Design review of a minibinder against glutathione S-transferase

The target is a glutathione S-transferase from Pseudomonadota.

Target sequence: MSSSPFILYHYPASPYAEKVRLLAGYLGVRWQSVEVPIQPPRDQLAILAGGYRRIPVMQCGADVFCDTAIICEEVISQADRDLASCSEAALELAKRAETDVFFAAIRQGSQLKTAIGLTVMIGFKGMLAFAKDRASFTQGHGPAAQTPDVARSVFSLFLRDLDQMLVSQSYLGGDAPSLSDFCCYHPIFLAQGFKSIKESALPAGVKAWMARMAGFGWGQYSAVSSDEAMAEAKAQEPRPLPEASGDHPDLGQWVTVTPLDTGRVPVTGTLVSRSETRIIVARRSEDVGLCHVHFPVSGFECSVIN

Starting binder sequence: GDEELQELAKEVEEKNVKIMEEVIEKYGADKKYISLYERFKEIVDEILNGEYDEEKAEEAMSVLLDIYMDMILN

Predicted complex (target, then binder):
């Protein structure tokens, strides 16, 4: 399509950003890269996304998309080619990948090796900047902690099930990847990148599939500055709201939208759209003008403020 | 013993020497960060010398891993 390339706020090591980057590469959707620190603070992004802390974040003009579920929908909607469909079993595997398996990816390996590997990547300077930023952060509800033994069982069962589904096909989508392939890829990418699993420990079918997925690459992209991205948001008007925005009783109210698991920082705005799958709040500021910030309904809480 | 652990310990030692000097210079009054770095460096040195206690090192590094996981997730 002829629309402007989307902007992705990301860092190379981010597993959820890798899910989006490989998807864009496979689908041939062009994008613009704003590289952000691995750790908060990310001051300009915080203004744009209302304090939402997770990476990646996607921007299309004055529309901001938080969470890879809706980011992937947007990338797919911009593509001229389709993803393959997949079985219900593959959809359920993808749900496991995005929940229990994702949190198991780091804990299933050596705590010592993983911590040292992450220190090589992040550095003490980055850790200290994050700790200083975190001083005011209040950790709410998060996923239940897994012991290393539980995490190892969760992750090994996931790898076995994935390998089994790949016995007779190159992808979970058959001859071509489905969205579930990208969902299943990133927790393994996380585990490898953070040294919690060796490549030799991967089932052969999974290892071959990982190579095929990585081969899509990041596609066609260019770097842009955060200042340029912010200026684009200010210069644009948000997209028209969906016609079937619903008649949710809280429309027009001042709300918070908060992730239910991690990064539980509430984002405030006026509720302008609520569907079965998406929440949109309007936010206005001098720095970016009027923006619409999009969240999935799943995994988020939307509450009216007085 | 563990070749991968030895390689990681060597790499982090090489990368972090200059960083620690900067950290002490900038943040030296905050005992929490100095203690965390000192504990980390002690474990890395023990690994490189082949003298580390695996159980104690895993326990101590689990604290650092919690910080990193919080950083990645939040």

All structures and binding effects described here are computed predictions, not laboratory measurements.

The first mutant makes the edits Y37F/M71A in the starting binder, the initial parent. Y37 in helix 2 rests on target F124, and M71 in helix 3 on target Q39, I122, M127 and F130. The mutant's predicted affinity is decreased relative to the parent. F37 meets target M127 and L128 instead, while A71 keeps only F130. Lost nonpolar packing may be responsible, but neither edit is isolated.

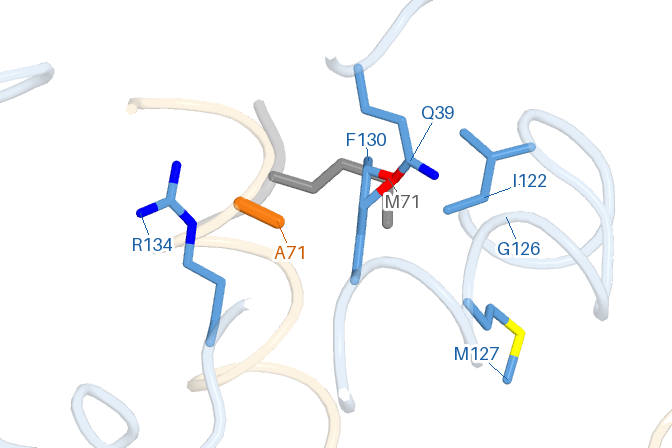
Binder edit M71A, with the old side chain gray, the new one orange and target residues, including Q39, I122, M127 and F130, blue. Dashes in these pictures mark polar contacts in a single prediction; some don't hold up in repeat predictions, and the text doesn't count them.

E14R/K32F/M71S replaces the same methionine along with two binder residues that have no steady target contact. Predicted binding after these edits is weaker. S71 hydrogen-bonds to target Q39 and keeps F130 but loses I122 and M127. The cost could also come from the accompanying edits.

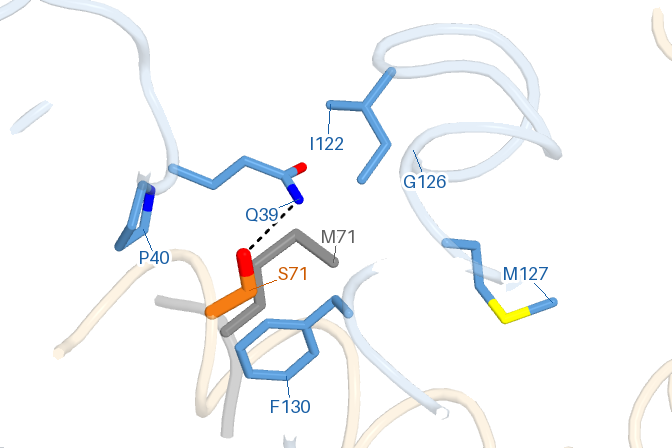
M71S beside target Q39, I122, M127 and F130.

S62T/L64F alters helix 3, where S62 hydrogen-bonds to target R107 and L64 lies against target A115 and M127. Owing to these edits, the modelled complex weakens greatly. The binder can no longer be placed reliably, perhaps because this face cannot accommodate the added bulk.

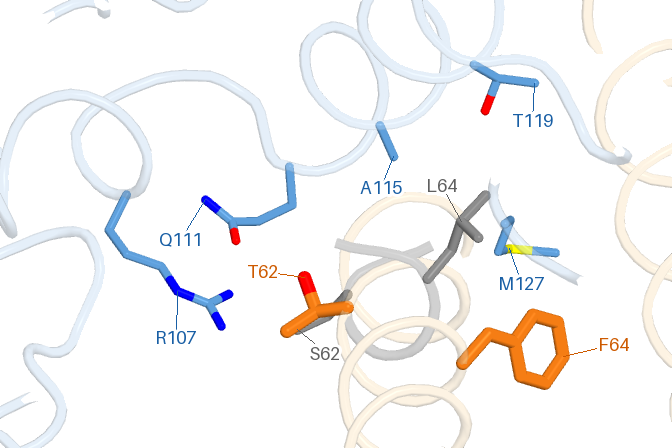
S62T/L64F overlaid on the parent's pose, near target R107, A115 and M127.

E14R alone reverses a charge in helix 1, at a position without a steady target partner. With E14R, the binder is expected to bind far less avidly. No dependable pose emerges, and the contacts do not explain why.

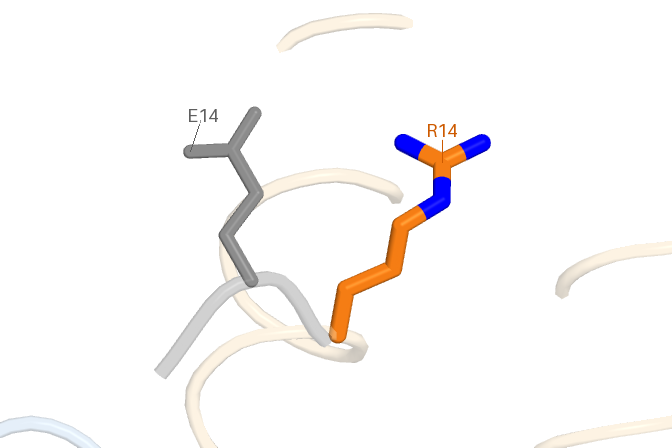
E14R overlaid on the parent's pose, with no target residue close enough to draw.

L8K/Y52F changes L8 in helix 1, which touches target K113, and the loop residue Y52, which touches target L112. Computed affinity, with the parent as reference, decreases sharply. The binding mode becomes uncertain. Repulsion between the new lysine and target K113 is one plausible cause.

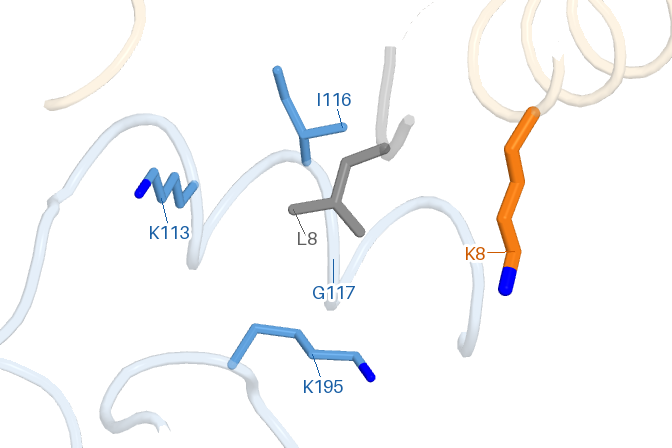
L8K overlaid on the parent's pose, near target K113, I116 and K195.

E58L/S62R/L73F spans helix 3. E58 hydrogen-bonds to target S110 and the backbone of Q111 and L112, S62 bonds to target R107, and L73 nestles against target F102, F103 and T262. This mutant has a predicted affinity far below the parent's, and no reliable placement. Leucine cannot make the glutamate's side-chain hydrogen bonds, and R62 may repel target R107.

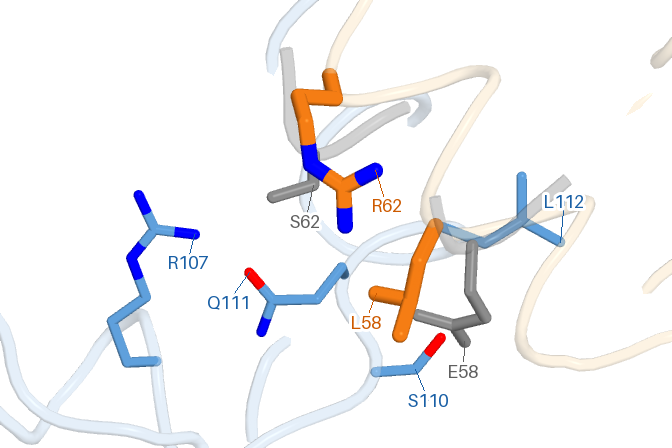
E58L/S62R overlaid on the parent's pose, near target R107, S110, Q111 and L112.

In Y27E/M69Y/N74F, binder Y27 has no steady contact, M69 touches target I106, and the terminal N74 hydrogen-bonds to target R53 and G263. Modelled binding after these edits is weaker. The pose shifts, Y69 bonds to the backbone of target A131 and K132, and F74 finds no lasting partner. Losing the terminal anchor may outweigh the new bonds.

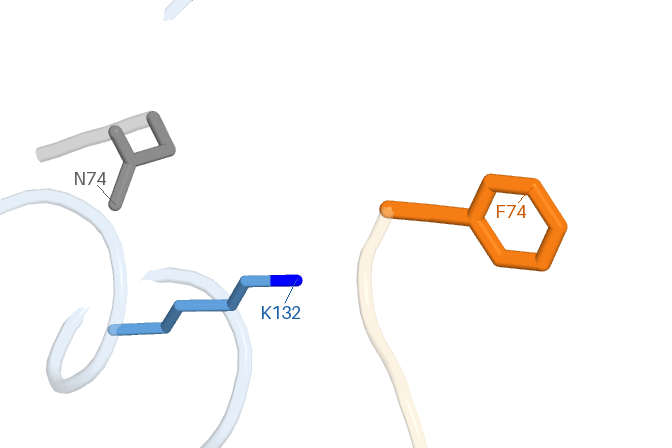
N74F near target K132, with the parent overlaid on the new pose.

E4R/I47Q replaces E4 in helix 1, salt-bridged to target K113, and I47 in helix 2, which leans on target L112. Owing to this pair, the complex is predicted to weaken severely. Its geometry is unresolved, but charge repulsion and a poorer nonpolar contact could both contribute.

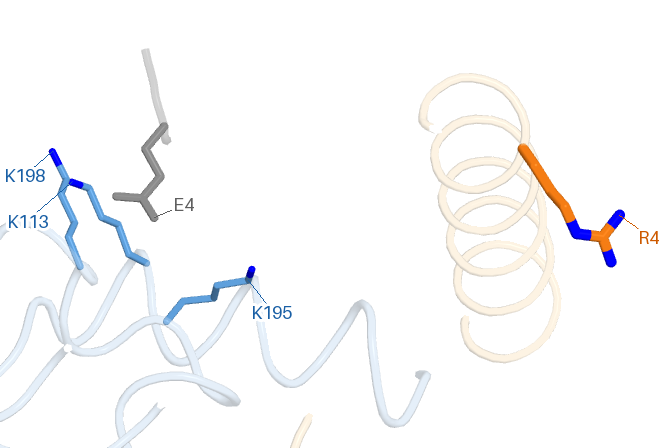
E4R overlaid on the parent's pose, near target K113, K195 and K198.

E4L/V12L changes that same glutamate and V12, which sits against target I116, T119 and V120. With these edits, the binder is expected to hold the target much less tightly. There is no trustworthy pose. The missing salt bridge or crowding by L12 might be the cause.

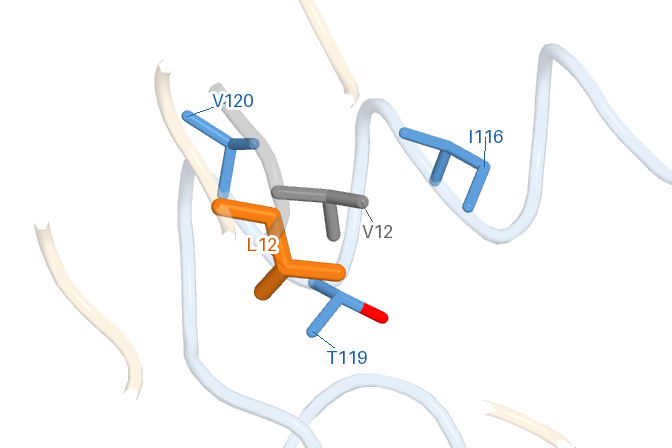
V12L beside target I116, T119 and V120.

E13M/K32F/M69E edits two binder positions without steady contacts, plus M69, which lies on target I106. Predicted affinity increases over the parent, and this mutant becomes the new parent. E69 keeps the I106 contact and forms a salt bridge with target R107, while M13 and F32 have no steady partners. The pose shifts, bringing binder L8, K15 and I19 onto target I116, F124 and M127, respectively. The charge pairing is a plausible contributor, though it is not tested alone.

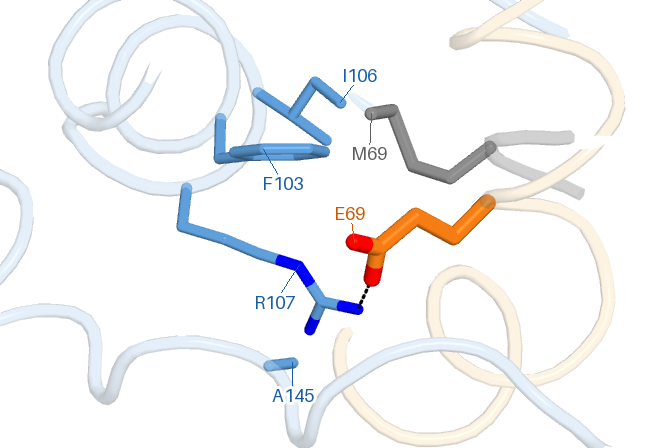
M69E beside target F103, I106 and R107.

In the new parent, A9 in helix 1 touches target L112, and I72 in helix 3 sits among target I106, L118, L190 and F194. The mutant A9V/I72D has greatly decreased computed affinity. It cannot be placed with confidence. Burying a carboxylate among nonpolar residues is probably costly, and V9 may add crowding.

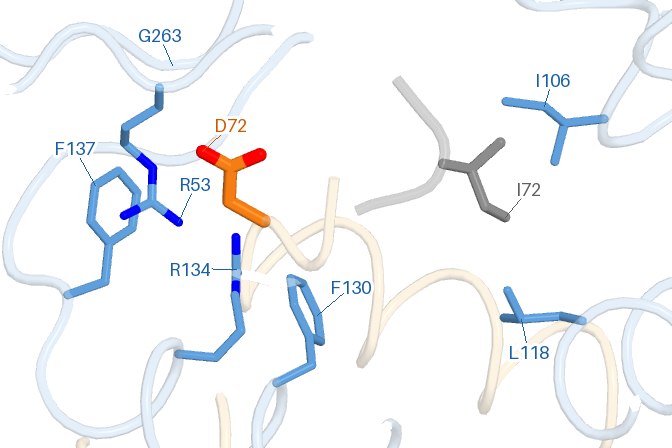
I72D overlaid on the parent's pose, near target I106, L118 and F130.

A9L/L65V enlarges the same alanine and shortens L65, which contacts target Q111, T114 and A115. Predicted binding after these edits is much weaker, with no settled pose. Both larger residues tried at binder position 9 accompany large losses, suggesting limited room, but each comes with another edit.

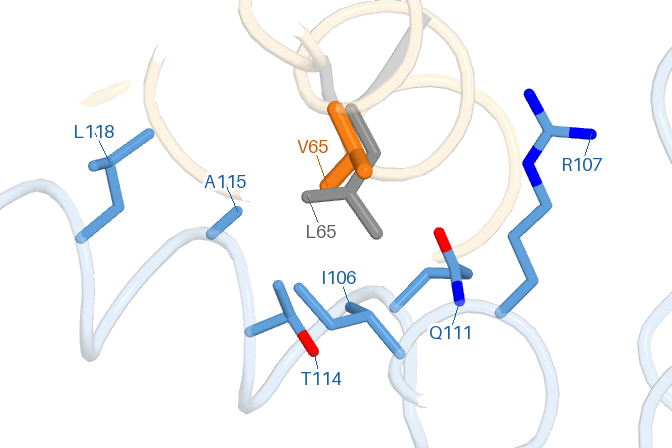
L65V beside target Q111, T114 and A115.

Y27N/M71S shrinks Y27 in helix 1, which rests on target K132, and M71, now against target Q39, L118, I122 and F130. Owing to these edits, the modelled complex strengthens, and both are carried forward. N27 only grazes K132, while S71 keeps F130 and hydrogen-bonds to target D133. Binder D70 gains target F137 and G263, and binder I72 gains F130. M71S appeared earlier in a mutant predicted to be weaker, so its value may depend on the pose and the accompanying edits.

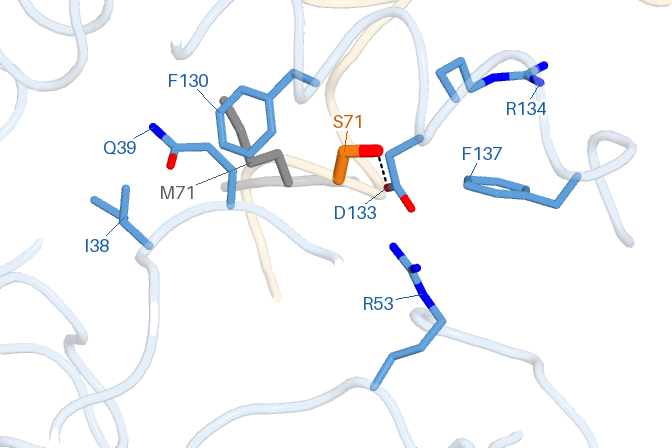
M71S beside target F130, D133 and F137.

E58R replaces the glutamate that hydrogen-bonds to target S110 and the backbone of Q111 and L112. With E58R, the binder is predicted to bind far less avidly, and its position becomes uncertain. The carboxylate probably caps the start of a target helix by accepting bonds from exposed backbone amides, which arginine cannot do.

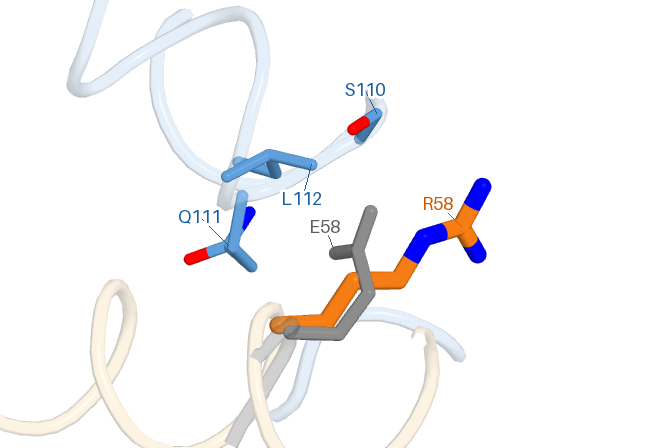
E58R overlaid on the parent's pose, near target S110, Q111 and L112.

F32L changes a helix 2 residue that only brushes target R134. Computed affinity following this edit increases, making the mutant the parent. L32 settles against target Q139, and binder D30 gains a hydrogen bond to that residue's backbone. The smaller side chain may fit this target loop better.

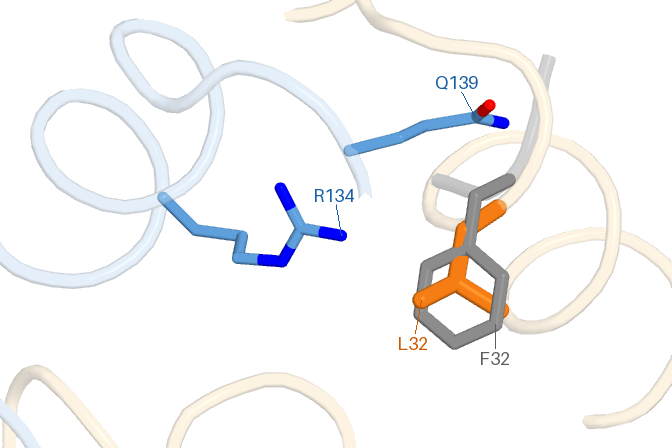
F32L beside target R134 and Q139.

Y68I removes a helix 3 ring that lies across target M127, F130 and A131. The mutant's predicted affinity is greatly decreased. I68 touches the same residues, but binder D30 loses its bonds to target R134 and Q139, and binder L32 leaves Q139. The tyrosine may hold the arrangement that allows those contacts.

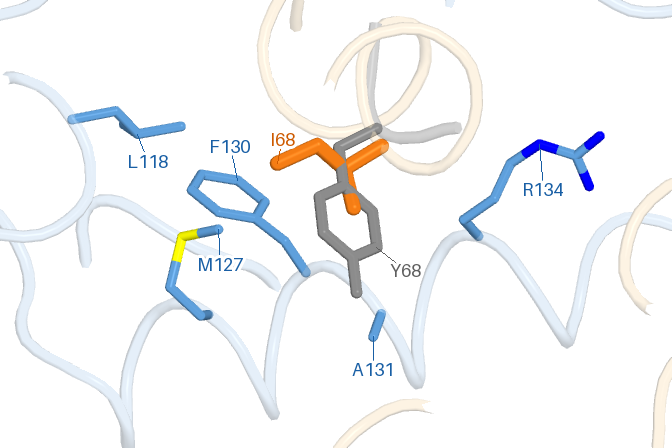
Y68I beside target M127, F130 and A131.

D30S/L32Y/S71M changes the loop residue D30, bonded to target R134 and Q139, along with L32, on target Q139, and S71, bonded to target D133. Modelled binding after these edits is weaker. S30 bonds to the backbone of target A135 and F137, Y32 to that of target G140, and M71 reaches target I38, Q39, L118 and I122. These gains apparently do not repay the lost salt bridge and serine hydrogen bond, though the edits cannot be separated.

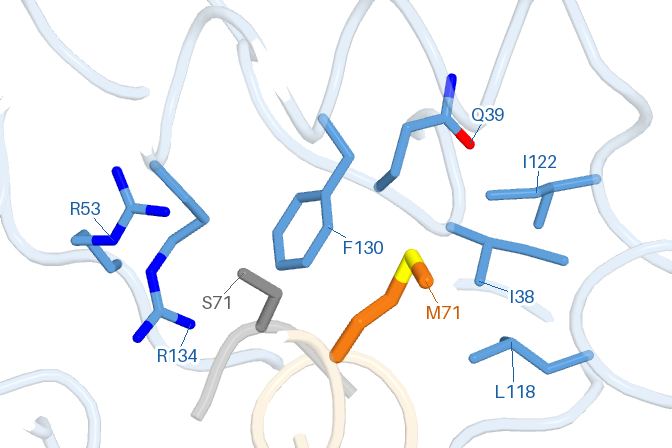
S71M beside target I38, Q39, L118, I122 and F130.

The best design is the parent produced by F32L, which carries E13M/Y27N/K32L/M69E/M71S relative to the start. It is predicted to bind far better than the starting binder, with a confidently modelled interface.

Final binder sequence: GDEELQELAKEVMEKNVKIMEEVIEKNGADKLYISLYERFKEIVDEILNGEYDEEKAEEAMSVLLDIYEDSILN

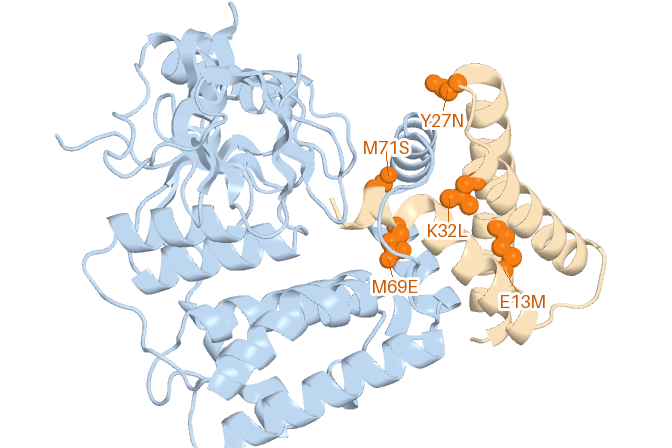
The whole final complex, with the target pale blue, the binder pale orange and side chains that differ from the start as orange spheres.

The predictions favor an interface carried by binder helix 3, with acidic side chains around a nonpolar face. E58 bonds to target S110 through L112, D66 and E69 pair with target R107, and D70 pairs with target R53. Binder M61, L65, I72 and L73 supply nonpolar packing, tyrosine is preferred to isoleucine at 68, and a small polar residue suits 71 in this pose. On helix 1, nonpolar L8, V12 and I19 cover target I116, F124 and M127. An aspartate at binder position 30 and a leucine at 32 hold the region around target R134 and Q139.

Single edits argue against arginine at binder positions 14 or 58 and favor leucine over phenylalanine at 32. Less certainly, combined edits argue against a charge at 72, extra bulk at 9, and positive side chains facing target R107 or K113.